User: How does a binder grip a site made of a few exposed hydrophobic side chains, a lysine and a glycine-tipped tail that offers mostly backbone? The target is the molybdopterin synthase sulfur carrier subunit of Leeuwenhoekiella aequorea.

Target sequence: MTITLKYFGQLAEVFETSEETRDLENINVTDLIKEISSGYDLDHIPYQIAVNQRIIDCNEQVNLNDGDTLALLPPFAGG

Starting minibinder, 67 residues: SSEKEVKRIIKKIIRWVKLLLKDATEDDEELVIAWARAAAQNRGLTEKEFEEIKKQIKKLFKEKFNQ

Co-folded model of the target and the binder:
């Protein structure tokens, strides 16, 4: 299946692009995040995750479908 | 709770939206609206106050992408 990845803000700088596509098999959001973060130092970069147009909870199990978009966005600033 | 505080929060969210637009495509309007809704809810804004933010986001996308 084909997944579109979108990167906003600091994440776009880290990945040196705002968008890429990947051909994947039977993956959920958690495993996709592990895969795309391999080889990058994301430990100190906060982000929020969206599937298509829905912001998801960090502990939410979401399986991805063909044509889905996974977005990594900066969190809104707290206080 | 004051009107000044609400206006300040709206300005802050719109400033963040403009930063997101640097990386956005025309297909990202609904994603940016969803992000902004979560931000407004986190700051305690009413639905009416969020509608002002939504209007400004739609205008920014129209201006950037000629929608």
């Amino acid at each position: 299946m084909t997944i579109t990845l979108k990167y906003f803000g600091q994440l776009a700088e880290v990945f040196e692009t705002s968008e890429e596509t990947r051909d994947l098999e039977n993956i959920n959001v958690t495993d996709l995040i592990k895969e795309i973060s391999s080889g990058y130092d994301l430990d100190h970069i906060p982000y929020q995750i969206a599937v298509n147009q829905r912001i998801i909870d960090c502990n939410e199990q979401v399986n991805l479908n063909d044509g889905d978009t996974l977005a990594l966005l900066p969190p809104f600033a707290g206080g | 709770s004051s009107e000044k505080e609400v206006k300040r929060i709206i300005k802050k969210i719109i400033r963040w939206v403009k930063l997101l637009l640097k990386d956005a495509t025309e297909d990202d309007e609904e994603l940016v609206i969803a992000w902004a809704r979560a931000a407004a809810q986190n700051r305690g804004l009413t639905e009416k106050e969020f509608e002002e933010i939504k209007k400004q986001i739609k205008k920014l996308f129209k201006e950037k992408f000629n929608q």

Model: It has to cover the greasy surface while giving polar groups partners. The starting design lays its first two helices against the target's Lys6, Phe8, Leu73 and tail. Every structure and outcome here comes from computational prediction, with nothing measured. Each round is compared with the baseline, the best design so far, and residues are the binder's unless I assign them to the target.

User: What does I13V+V32I do?

Model: It ranks about the same, so the baseline stays. Position 13 in helix 1 has no lasting target contact with either side chain, and Ile32 in helix 2 only grazes the target's Phe8. Trp16 loses its packing against target Pro74 at no evident cost.

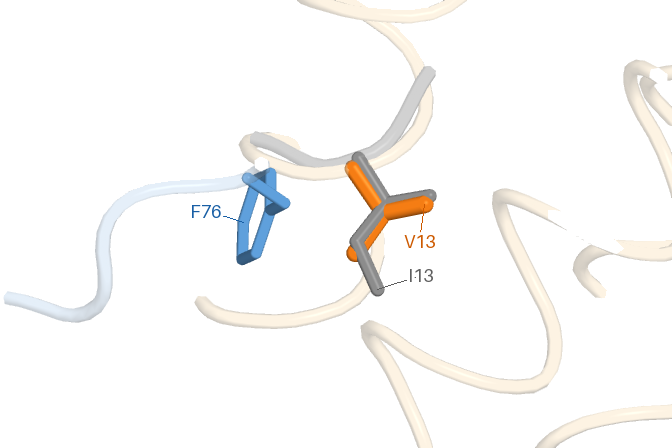
I13V near target Phe76, with the old side chain gray, the new one orange and the target blue. Only one of the repeated predictions is pictured each time, with dashes for its possible hydrogen bonds; only those that persist from model to model count as bonds in the text.

User: And D23S?

Model: That ranks lower and is dropped. Asp23 in helix 1 rests against the target's Phe8 and hydrogen-bonds to the backbone of its Gly9. Serine keeps the packing but loses the bond, probably because it is too short to reach.

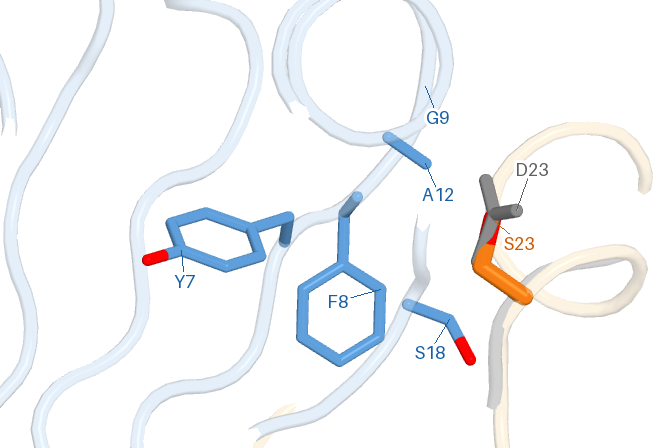
D23S beside target Phe8, Gly9 and Ser18.

User: What about R43A?

Model: The prediction hardly moves, and arginine stays. Arg43 in helix 2 only brushes the target's Ala77, Gly78 and Gly79, and alanine still skims the last of these, so there seems little to lose.

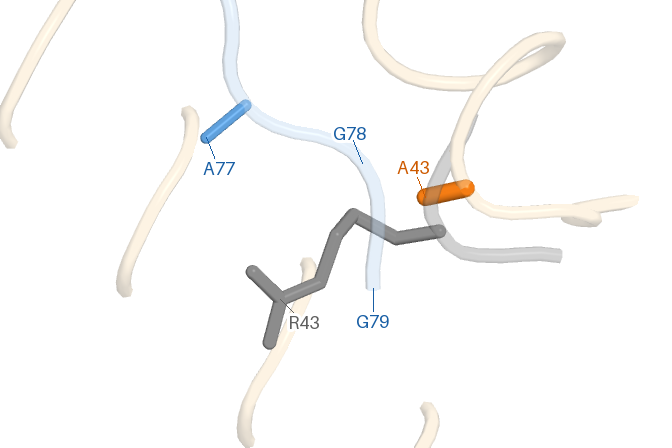
R43A with target Ala77, Gly78 and Gly79.

User: How does A39S fare?

Model: It comes out level and is not kept. Ala39 in helix 2 sits against target Phe76, whereas the more polar serine makes only glancing contact with target Phe76 and Ala77. Arg43 gains a hydrogen bond to the target's Gly78 backbone, which may offset the looser packing.

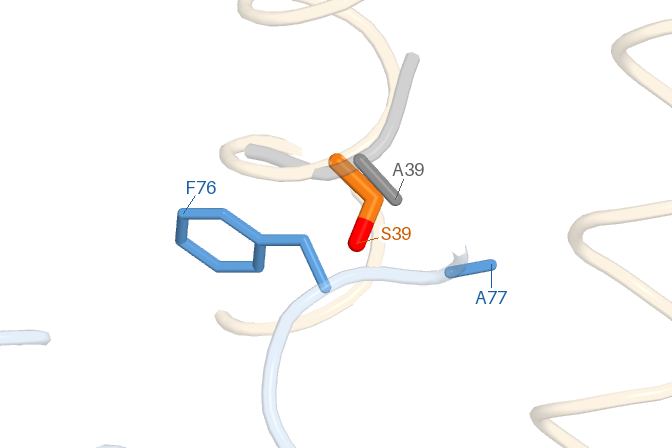
A39S next to target Phe76 and Ala77.

User: What happens with K12R?

Model: The predicted effect is neutral, so Lys12 remains. This helix 1 lysine has no steady partner on the target, while arginine hydrogen-bonds to the backbone of target Gly79. A bond to a presumably mobile chain end may be worth little.

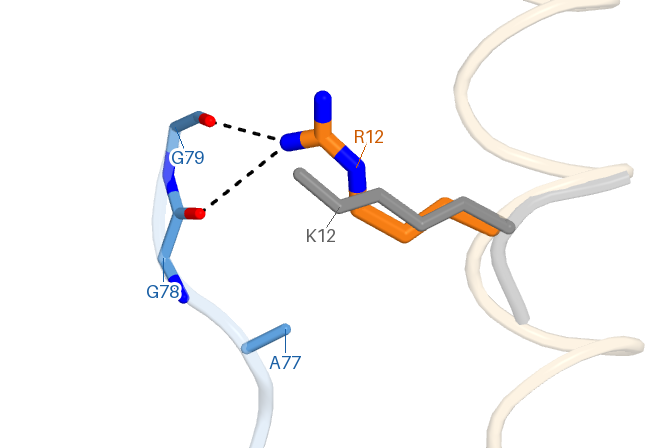
K12R with target Ala77, Gly78 and Gly79.

User: And reversing a charge with D28K?

Model: It comes out behind in the prediction and is discarded. Asp28 in helix 2 packs against the target's Lys6 and Phe8 and forms a salt bridge with that lysine. Lys28 puts like charges together, though it finds a new salt bridge to target Glu19. Other contacts shift too: Thr25 loses its hydrogen bond to target Lys6, and Leu31 leaves target Phe8. The broken charge pairing is the likely cause.

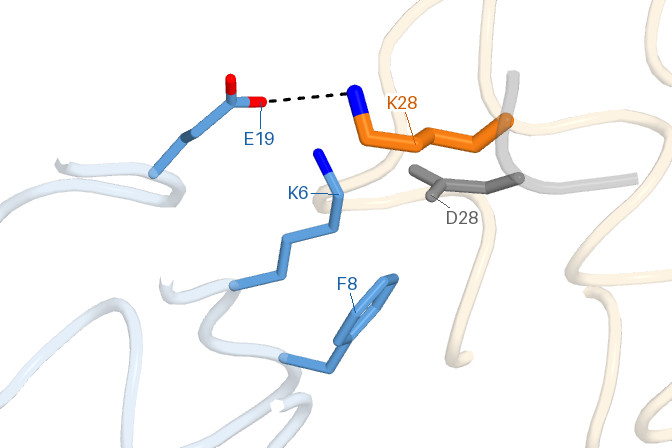
D28K among target Lys6, Phe8 and Glu19.

User: What does L20M+N42F give?

Model: The pair ranks higher and becomes the baseline. Met20 in helix 1 covers the target's Phe8 and Pro74, as leucine does. In helix 2, Phe42 replaces an unengaged asparagine and lies against target Phe76 and Ala77. Trp35 adds packing on target Pro74, while Thr25 and Glu30 lose their contacts. The new aromatic contact is a plausible explanation, but neither swap is tested alone.

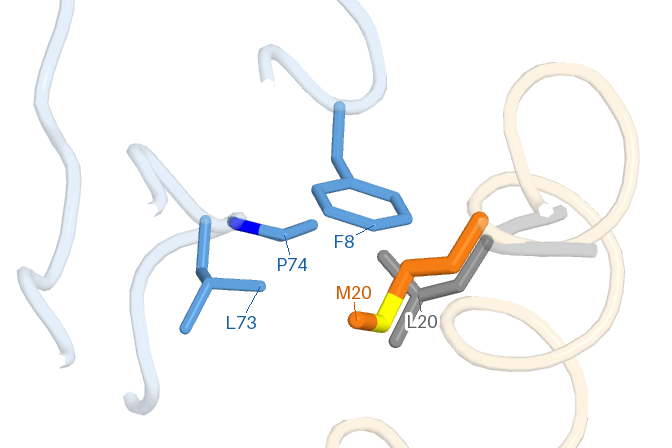
L20M against target Phe8, Leu73 and Pro74.

User: How about L31E+A39V?

Model: The predicted effect is strongly negative, and neither is kept. In the baseline, Leu31 in helix 2 nestles among the target's Phe8, Ala71 and Leu73, and Ala39 meets its Phe76. The variant cannot be placed reliably, so its contacts are unknown. Burying a charge in that hydrophobic patch could be costly, though the branched valine may also contribute.

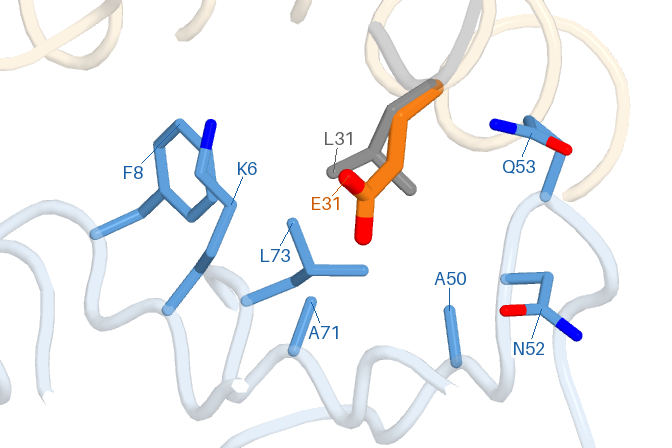
L31E laid onto the earlier design's pose, near target Phe8, Ala71 and Leu73.

User: What of R43H?

Model: It ties with the baseline, which stands. Arg43 now hydrogen-bonds to the backbone of target Phe76, and histidine makes an equivalent bond.

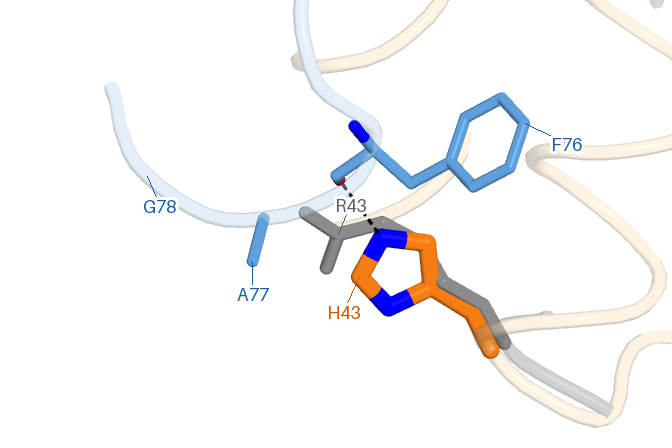
R43H beside target Phe76, Ala77 and Gly78.

User: And E29V+A36G?

Model: The ranking is essentially unchanged, so both are left out. Neither helix 2 position engages the target before or after, and a new contact between Leu19 and target Gly9 brings no apparent gain.

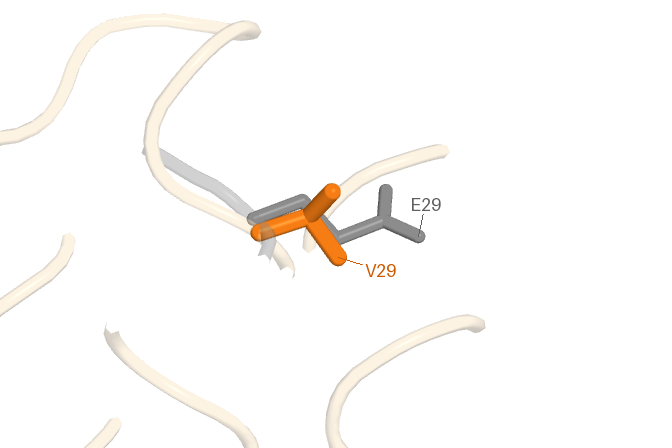
E29V, with no target residue close enough to draw.

User: What comes of D28Y+R43Y?

Model: That design ranks far lower and is set aside. Tyr28 still leans on target Lys6 but cannot form the salt bridge, and Leu31 loses target Ala71. Tyr43 preserves the bond to the target's Phe76 backbone. Since earlier rounds show position 43 to be tolerant, suspicion falls on losing Asp28, although this round does not separate the swaps.

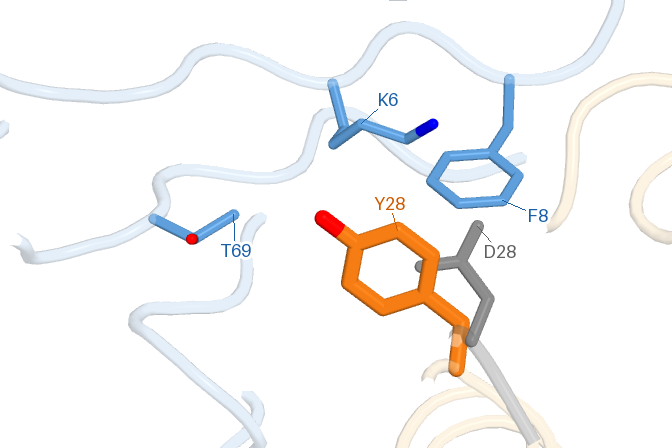
D28Y with target Lys6, Phe8 and Thr69.

User: How does A24L+A39K turn out?

Model: It falls far behind in the prediction, and the baseline holds. In the loop between the first two helices, Leu24 presses on target Phe8, which alanine scarcely reaches. Lys39 keeps the packing on target Phe76 and adds hydrogen bonds to the target backbone at Pro75 and Phe76. Meanwhile Asp23 loses its hold on target Phe8 and Gly9, and Leu31 on target Ala71. Those losses may outweigh the gains.

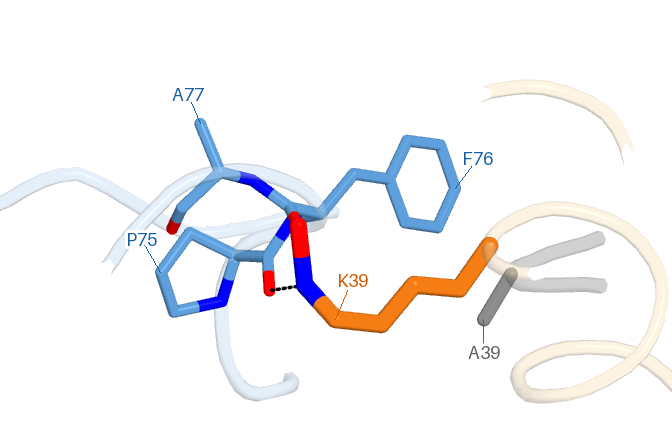
A39K near target Pro75, Phe76 and Ala77.

User: And A39K alone?

Model: It ranks alongside the baseline and is not adopted. Lysine lies against target Phe76, as alanine does, and also bonds to its backbone. The previous drop therefore points to A24L, alone or in combination, perhaps because leucine crowds Asp23 out of place.

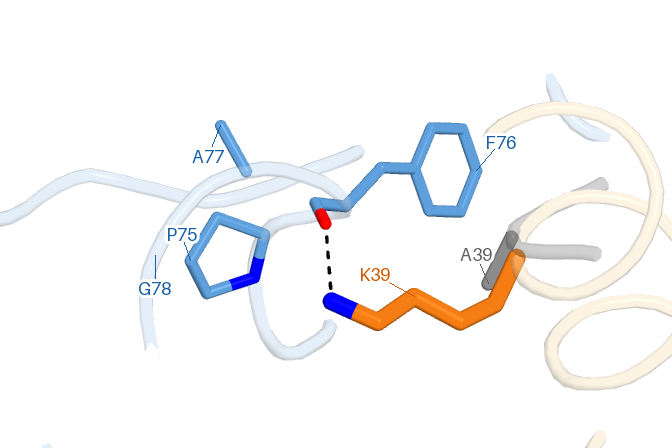
A39K with target Pro75, Phe76, Ala77 and Gly78.

User: What does D23E do?

Model: There is no clear predicted change, so Asp23 stays. Glutamate keeps the packing on target Phe8 and Ser18, adds target Ala12, and retains the bond to the target's Gly9 backbone. Set beside serine, this suggests that reaching that backbone is what matters.

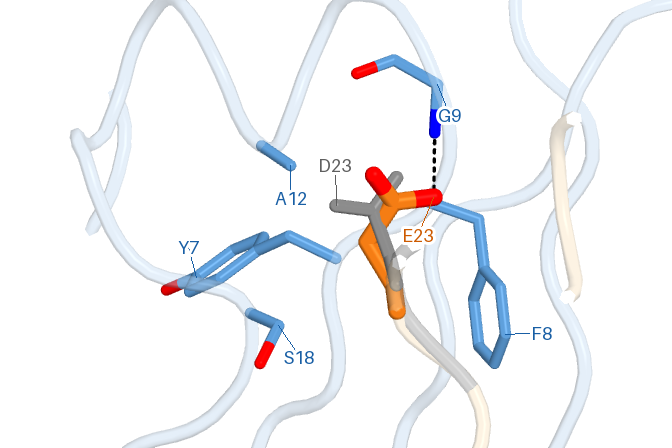
D23E among target Phe8, Gly9, Ala12 and Ser18.

User: What about W16K?

Model: It comes out ahead in the prediction and is carried forward. Trp16 in helix 1 rests on the target's Pro74 and Gly78, whereas Lys16 hydrogen-bonds to the target backbone at Pro75 and Ala77. Asp28 also picks up packing on target Phe8. The tail's exposed carbonyls probably suit a flexible, positively charged donor better than a bulky ring.

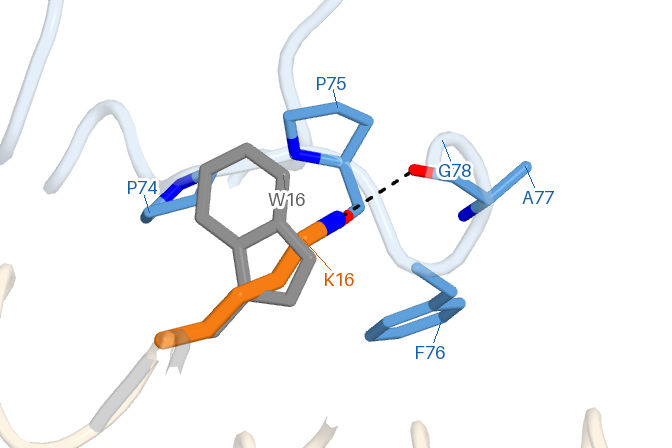
W16K along the target's tail from Pro74 to Gly78.

User: And F42Y?

Model: The two rank about equally, and Phe42 is retained. Either ring covers target Phe76 and Ala77, so the hydroxyl appears to add nothing.

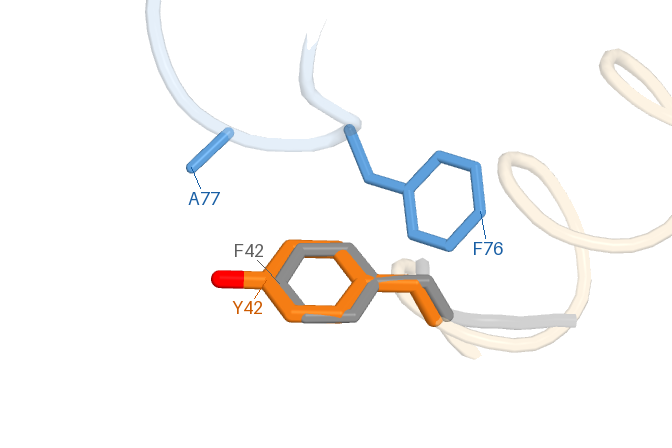
F42Y against target Phe76 and Ala77.

User: How does K55R fare?

Model: Its predicted effect is negligible, leaving the baseline as it is. Position 55 lies in helix 3, where neither side chain holds a contact with the target.

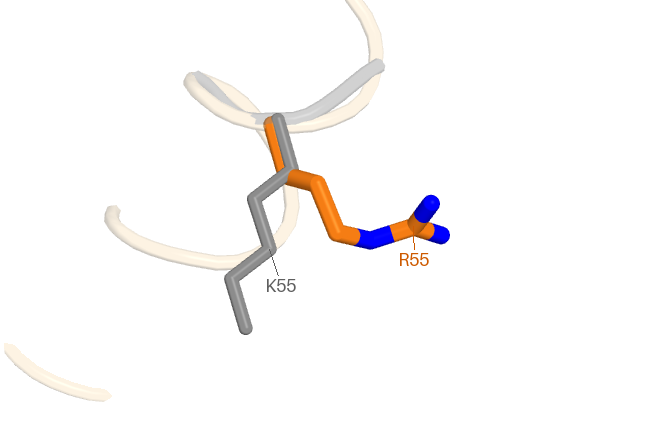
K55R, with no target residue near enough to show.

User: Which design is best overall?

Model: The one carrying W16K+L20M+N42F, which ranks far higher than the start and has a confidently predicted interface.

Final sequence: SSEKEVKRIIKKIIRKVKLMLKDATEDDEELVIAWARAAAQFRGLTEKEFEEIKKQIKKLFKEKFNQ

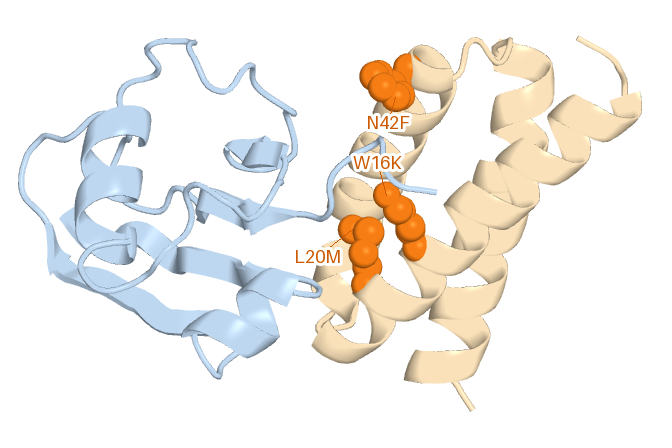
The final complex, with the target pale blue, the binder pale orange and the side chains that differ from the start as orange spheres.

User: So what does this target want from a binder?

Model: The predictions favor a hydrophobic center. Met20 and Leu31 cover the target's Phe8, Leu31 and Trp35 meet its Leu73, and Trp35, Ala38, Ala39 and Phe42 surround its Phe76. Tyrosine serves equally well at 42, and position 39 accepts serine or lysine.

Around that center, they favor well-placed polar side chains: aspartate at 28 to pair with target Lys6, aspartate or glutamate at 23 to reach the target's Gly9 backbone, and lysine at 16 to donate hydrogen bonds to the tail. Trp35 and Arg43 also bond to the tail's backbone, although position 43 is forgiving.

They disfavor a positive charge at 28 and a short serine at 23. Less certainly, since the evidence comes from paired swaps, they argue against tyrosine at 28, a charge at 31 and bulk at 24. Extra contacts alone often leave the ranking unchanged, so the predictions favor adding them only where the existing polar anchors stay intact.